Variants of an antibody Fv against SecB

The target is preprotein translocase subunit SecB.

Target sequence: MPNIGFRIDSVRAERYSLEPVPQLNINMNVMFGKPEKKDDNYLLGFVIKIDCTPPVASIDIKGVVMVTPLNKDEAKALEEEFKKGVPYPLLLTIYSYTLPLVSLLSREMGIPPPIQPPQPPQQPKSLDYHV

Starting Fv, numbered sequentially along each of VH and VL: VH: EVQLVESGGGLVQPGRSLRLSCTASGFLFTWFNMSWVRQAPGKGLEWVAEIKTVFNNYHTEYAESVKGRFTISRDDSKSIVYLQMNSLRTEDTALYYCTRVLLKIEGPQLTLYASMDVWGKGTTVTVSS VL: DIQMTQSPSSVSASVGDRVTITCRASQSINSNLNWYQQKPGKAPKLLIYAASKLESGVPSRFSGSGSGTDFTLTISSLQPEDFASYFCQQSYYNTYTFGGGTKVEME

Computed backbone of the complex, before any changes:
Amino acid sequence: MPNIGFRIDSVRAERYSLEPVPQLNINMNVMFGKPEKKDDNYLLGFVIKIDCTPPVASIDIKGVVMVTPLNKDEAKALEEEFKKGVPYPLLLTIYSYTLPLVSLLSREMGIPPPIQPPQPPQQPKSLDYHV
Amino acid sequence: EVQLVESGGGLVQPGRSLRLSCTASGFLFTWFNMSWVRQAPGKGLEWVAEIKTVFNNYHTEYAESVKGRFTISRDDSKSIVYLQMNSLRTEDTALYYCTRVLLKIEGPQLTLYASMDVWGKGTTVTVSS
Amino acid sequence: DIQMTQSPSSVSASVGDRVTITCRASQSINSNLNWYQQKPGKAPKLLIYAASKLESGVPSRFSGSGSGTDFTLTISSLQPEDFASYFCQQSYYNTYTFGGGTKVEME
Repeated sequence: MPNIGFRIDSVRAERYSLEPVPQLNINMNVMFGKPEKKDDNYLLGFVIKIDCTPPVASIDIKGVVMVTPLNKDEAKALEEEFKKGVPYPLLLTIYSYTLPLVSLLSREMGIPPPIQPPQPPQQPKSLDYHV
Repeated sequence: EVQLVESGGGLVQPGRSLRLSCTASGFLFTWFNMSWVRQAPGKGLEWVAEIKTVFNNYHTEYAESVKGRFTISRDDSKSIVYLQMNSLRTEDTALYYCTRVLLKIEGPQLTLYASMDVWGKGTTVTVSS
Repeated sequence: DIQMTQSPSSVSASVGDRVTITCRASQSINSNLNWYQQKPGKAPKLLIYAASKLESGVPSRFSGSGSGTDFTLTISSLQPEDFASYFCQQSYYNTYTFGGGTKVEME
């Protein structure tokens, strides 16, 4: 299994309103940059953006994932996987790595944490909260 | 080279058991969900079972027609998927394919699209008296 | 459980013809539909995922369209190697239901 390293480069969170809201819709978006290959290593920039409707708060987290193969077979397999887009296990791993930070920031912003990772078939597309 | 090679098929009597194996090579096996699909002679394709990765705690799902009788499992150290088939019936007669399930991530909402992008050649199971 | 209805069950066509195959889901599956090609004696091959996205190495004469419940596979100009069976598959639910198949054969 390849080694997966992480670096958080920026964290921003803002609360825009202190007023209670009757309904709050929270969206979590994860965006990836283009994979950058250095030797056999892959670097992948990511952005996690949590926003809500109405816009009472926002959270932005930026970082880099570094994927290091353990051998030549893994290096070859990784090259093929990144040709097909971002591998799903990396998304799950990014989510798990950032979950403690997202949970803390969400609590301080007064919003429920979007703690569900993106799910395979049969998951709802978004988290809806009623306050 | 990405390959899936099934084995363990054969002729068995109704009510008996059989275990299929699928040996994977040429890809990061531990990163992929794996599945079994069967095709009865002259018939269409029927999904049988799926097993997820360690990242999903090896969660399994089964077609209703095999639930309670079939068990899918995997050995990540050997890159092998198994299908344990118990209480076999004549309607289980089919060519059984091992498949790799790819989850593609699309768009800014990270929508997941599953597809079976790699198939083995299959192994034949015949259940007959 | 979800049902996938595929039509027609067979098509007689000649090289150069435009062939259209339809697939209908018993409930909405958004764009979570795949198309597979199977030649006699061979394993299925993925052609299209997410209703309309071509798998790498698949010729551009293949196209997919639709969302919700109604989906279409189109072969714009049939080639000799396209005589095969075609299957749709929903991947919205983790039960991966296949359609009954469409055999495209030489007229």

All structures and binding effects described here are computed predictions that would need confirmation by experiment.

Mutant 1. VH Asn56Tyr replaces a CDR-H2 residue that only grazes target Tyr88 and Leu92. When binding is evaluated, the change is predicted to hurt it greatly. The tyrosine cannot be placed with confidence, so crowding by its ring is only a conjecture. The starting Fv remains the parent sequence.

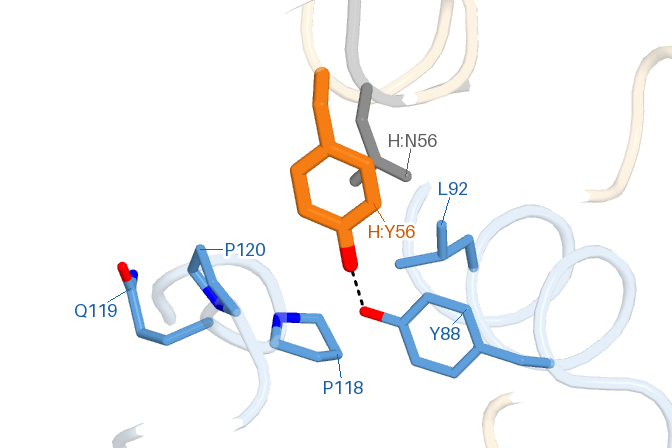
VH Asn56Tyr near target Tyr88 and Leu92, with the old side chain gray, the new one orange and target residues blue. Throughout, dashed lines are the polar contacts of just the one model drawn; the text counts only contacts that most of the models share.

Mutant 2. VH Asn56Glu puts an acid in place of the same loosely engaged asparagine. Calculations indicate that it strongly favors complex formation. The glutamate lies against target Tyr88 and Leu92 and hydrogen-bonds to the tyrosine. Its longer stem and polar tip probably suit this helical patch, although salt bridges from VH Arg100 to target Glu81 and VH Asp117 to target Lys84 disappear. This mutant becomes the parent sequence.

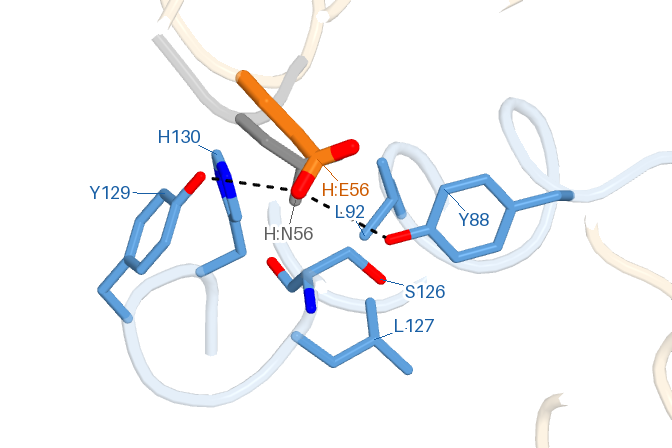
VH Asn56Glu beside target Tyr88 and Leu92.

Mutant 3. VL Asn32Asp adds a charge at a CDR-L1 position with no lasting target contact. The variant is predicted to bind about as well as the parent sequence. Aspartate also finds no partner, which may explain the indifference, and it is not kept.

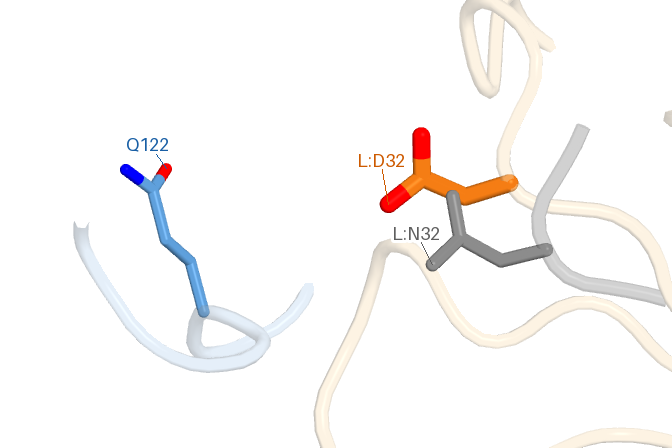
VL Asn32Asp with target Gln122.

Mutant 4. VH Glu56Ile removes the glutamate that meets target Tyr88 and Leu92. The computed verdict is a greatly impaired binder. Isoleucine still reaches target Leu92 but neither contacts nor hydrogen-bonds to Tyr88, suggesting that hydrophobic bulk alone is insufficient here. Glutamate stays.

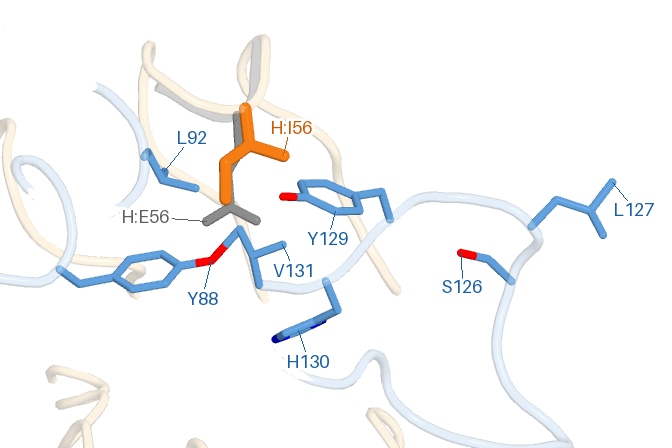
VH Glu56Ile near target Tyr88 and Leu92.

Mutant 5. VH Leu103Glu alters a CDR-H3 leucine resting on target Tyr88. Introduced into the parent sequence, it is a large setback for predicted binding and is dropped. No reliable geometry emerges for the glutamate, but burying a charge against an aromatic ring is plausibly costly.

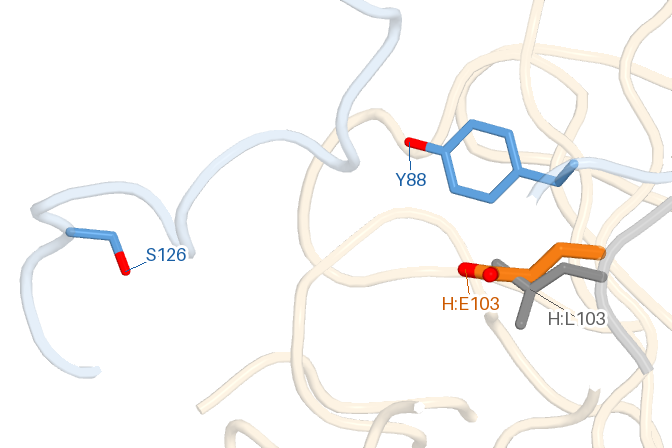
VH Leu103Glu with target Tyr88 and Ser126.

Mutant 6. VH Phe55Leu + VH Arg100Ser + VL Thr95Asn spans three loops. In CDR-H2, Phe55 covers target Met1, Ile4, Pro89 and Thr93. Arg100 of CDR-H3 sits near the like charge of target Lys84, and Thr95 of CDR-L3 has no stable partner. Modelled target engagement is reduced, and the parent sequence stands. VH Leu55 gains target Leu92 but loses Ile4 and Thr93, VH Ser100 is unengaged, and VL Asn95 brushes target Pro124. VH Asp117 regains its salt bridge with target Lys84. Losing the ring may outweigh that gain, though no change is isolated.

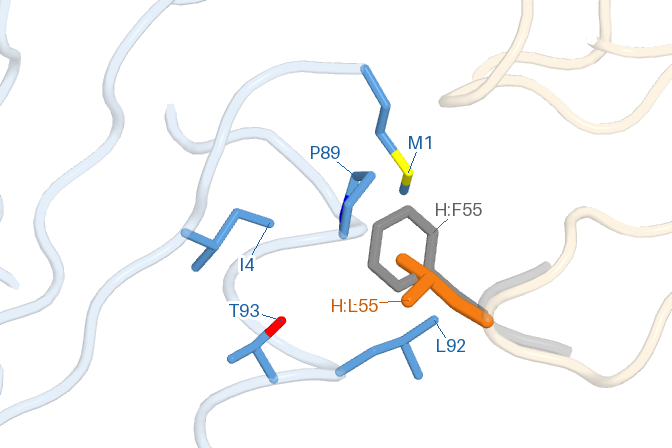
VH Phe55Leu among target Met1, Ile4, Pro89, Leu92 and Thr93.

Mutant 7. VH Glu56Asn + VH Thr111Ser + VL Tyr92Ser replaces the glutamate on target Tyr88 and Leu92, an unengaged CDR-H3 threonine, and a CDR-L3 tyrosine on target Gln123. On evaluation, the combination greatly hurts predicted binding and is set aside. VH Asn56 only skims its partners, VH Ser111 remains free of the target, and VL Ser92 scarcely reaches target Pro121. Since this reverses mutant 2, VH position 56 probably accounts for part of the loss.

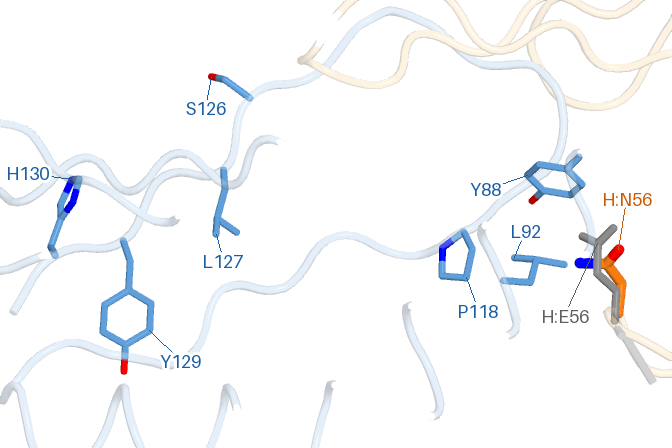
VH Glu56Asn beside target Tyr88 and Leu92.

Mutant 8. VH Thr30Met lengthens a CDR-H1 residue in glancing contact with target Met1. Calculations indicate that it strongly disfavors complex formation. Methionine settles against target Met1, but VH Trp31, Val54 and Phe55 lose target Val67, Met1 and Ile4, respectively. The longer chain seems to displace its neighbors at a cost that new CDR-H3 contacts do not repay. Threonine is retained.

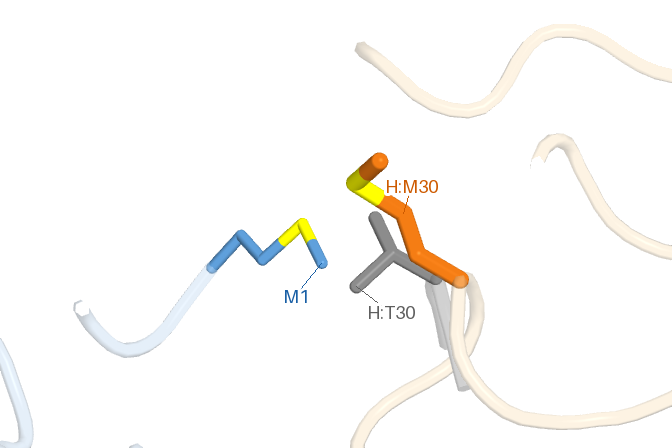
VH Thr30Met with target Met1.

Mutant 9. VH Leu103Ile moves the branch point of the CDR-H3 side chain on target Tyr88. The variant is predicted to bind better and becomes the parent sequence. Isoleucine keeps the same partner, while VH Phe55 picks up target Leu92. A better nonpolar fit is plausible, although the contacts reveal little about why.

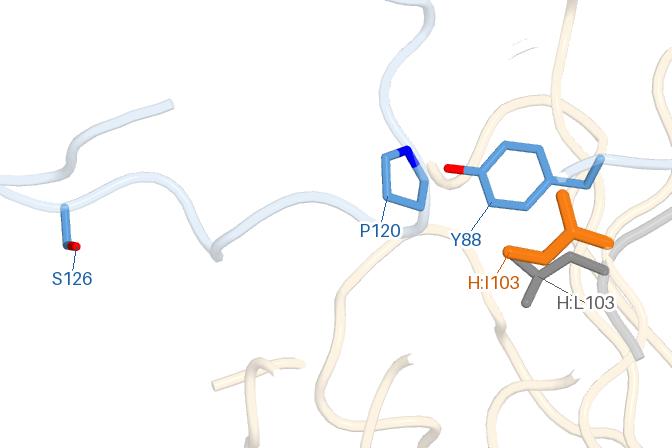
VH Leu103Ile near target Tyr88 and Pro120.

Mutant 10. VH Ile105Met changes a CDR-H3 residue lying against target Val86 and Leu91. The predicted verdict is an equivalent binder. Methionine additionally reaches target Phe32 and Tyr88, but VH Glu56 loses its packing against that tyrosine. Gain and loss may cancel, and isoleucine stays.

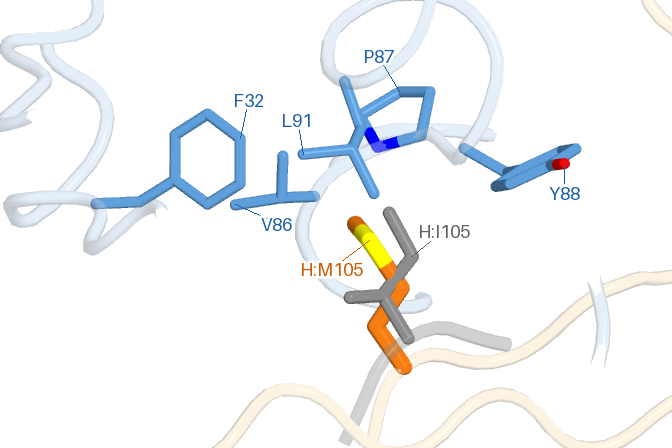
VH Ile105Met among target Phe32, Val86, Tyr88 and Leu91.

Mutant 11. VL Tyr96Phe removes the hydroxyl from a CDR-L3 residue without persistent target contact. In this parent sequence, it is a neutral change for computed binding. Phenylalanine is likewise unengaged, so little appears to be at stake, and it is not adopted.

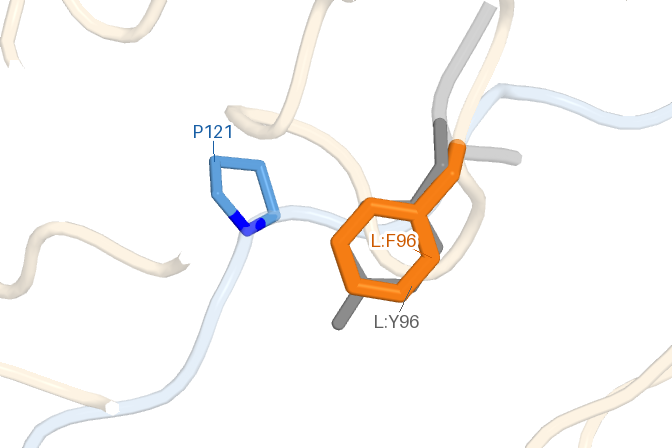
VL Tyr96Phe with target Pro121.

Mutant 12. The changes are VH Trp31Phe + VH Leu110Phe + VL Tyr92Gln. Trp31 of CDR-H1 nestles among target Pro2, Val67, Leu78, Pro87, Pro89 and Leu90. Leu110 of CDR-H3 meets target Val30 and Leu91, and VL Tyr92 shares a backbone hydrogen bond with target Gln122. Predicted engagement falls far below that of the parent sequence, which stands. VH Phe31 holds only the prolines, VH Phe110 adds target Met31 and Phe32, and VL Gln92 merely grazes target Pro124. An underfilled hydrophobic pocket is a likely cause, but the other changes may contribute.

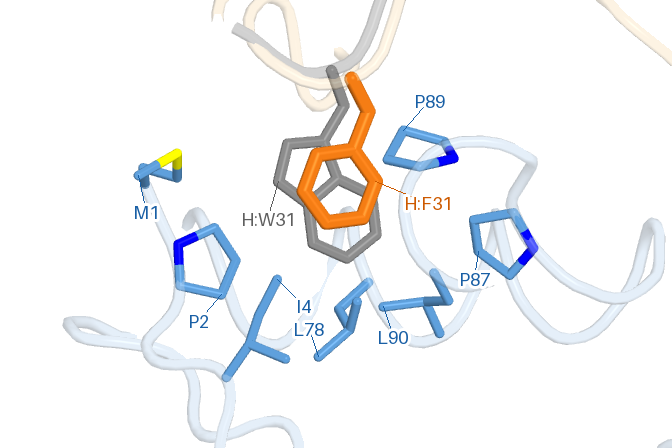
VH Trp31Phe among target Pro2, Leu78, Pro87, Pro89 and Leu90.

Mutant 13. VH Phe32Lys + VH Leu110Pro + VL Thr95Tyr replaces a CDR-H1 ring against target Glu81, the leucine on target Val30 and Leu91, and a threonine just reaching target Pro124. Evaluated together, the changes help predicted binding, and all enter the parent sequence. VH Lys32 forms a salt bridge with target Glu81, despite lying near target Lys84. VH Pro110 contacts target Leu91 and Pro118, while VL Tyr95 has no regular partner. Charge pairing is an attractive explanation, but its share cannot be separated.

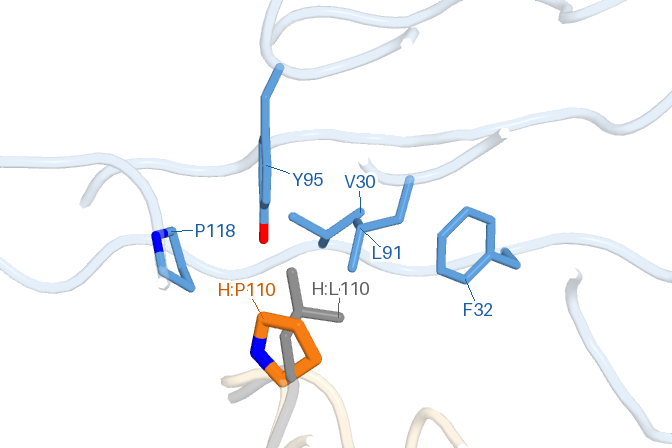
VH Leu110Pro near target Val30, Leu91 and Pro118.

Mutant 14. VH Trp31Tyr + VH Leu112Tyr + VL Tyr92Ile alters the pocket tryptophan, a CDR-H3 leucine on target Tyr88, Pro120 and Pro121, and the tyrosine engaging target Pro121 and Gln122. Calculations indicate that the set disfavors complex formation, and it is not kept. VH Tyr31 retains only the pocket's prolines, and VL Ile92 loses the backbone hydrogen bond. VH Tyr112 spreads onto target Leu91, Pro118 and Gln119, apparently without compensating. As in mutant 12, the individual effects remain entangled.

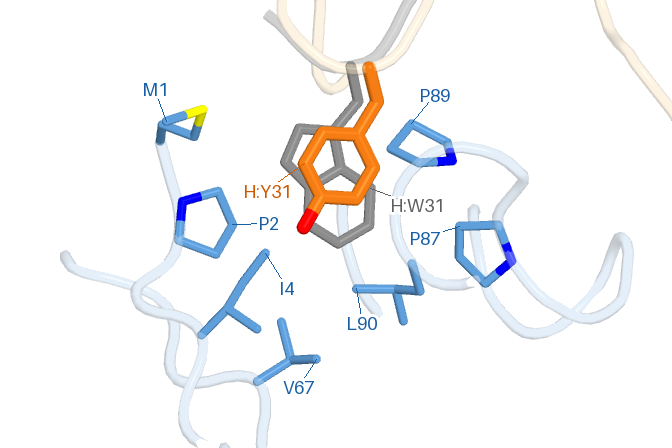
VH Trp31Tyr among target Pro2, Ile4, Val67, Pro87, Pro89 and Leu90.

Mutant 13 ranks highest and is predicted to bind far better than the starting Fv. It carries VH Phe32Lys + VH Asn56Glu + VH Leu103Ile + VH Leu110Pro + VL Thr95Tyr.

Final sequence: VH: EVQLVESGGGLVQPGRSLRLSCTASGFLFTWKNMSWVRQAPGKGLEWVAEIKTVFENYHTEYAESVKGRFTISRDDSKSIVYLQMNSLRTEDTALYYCTRVLIKIEGPQPTLYASMDVWGKGTTVTVSS VL: DIQMTQSPSSVSASVGDRVTITCRASQSINSNLNWYQQKPGKAPKLLIYAASKLESGVPSRFSGSGSGTDFTLTISSLQPEDFASYFCQQSYYNYYTFGGGTKVEME

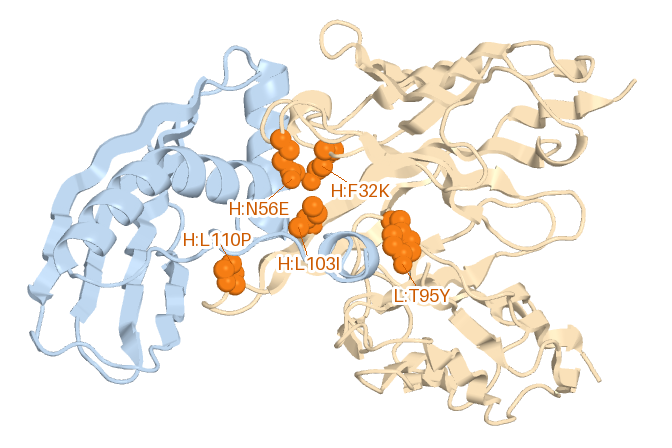
The final complex, with the target pale blue, the Fv pale orange and side chains that differ from the start as orange spheres.

The predictions favor a largely hydrophobic VH surface with a few well-placed charges. Around target Tyr88, they prefer isoleucine at VH 103 and glutamate at VH 56, whose packing persists in the final model although its hydrogen bond does not. Nonpolar residues at VH 105, 110 and 112 cover target Leu91 and the nearby proline-rich stretch.

Less directly, combined changes support tryptophan at VH 31, phenylalanine at VH 55, lysine at VH 32 opposite target Glu81, and tyrosine at VL 92, where CDR-L3 pairs with the target backbone. The predictions argue against tyrosine, isoleucine or asparagine at VH 56, an acid at VH 103, methionine at VH 30 and, probably, smaller rings at VH 31. Extra contact at one position is not expected to help when it costs neighboring residues theirs.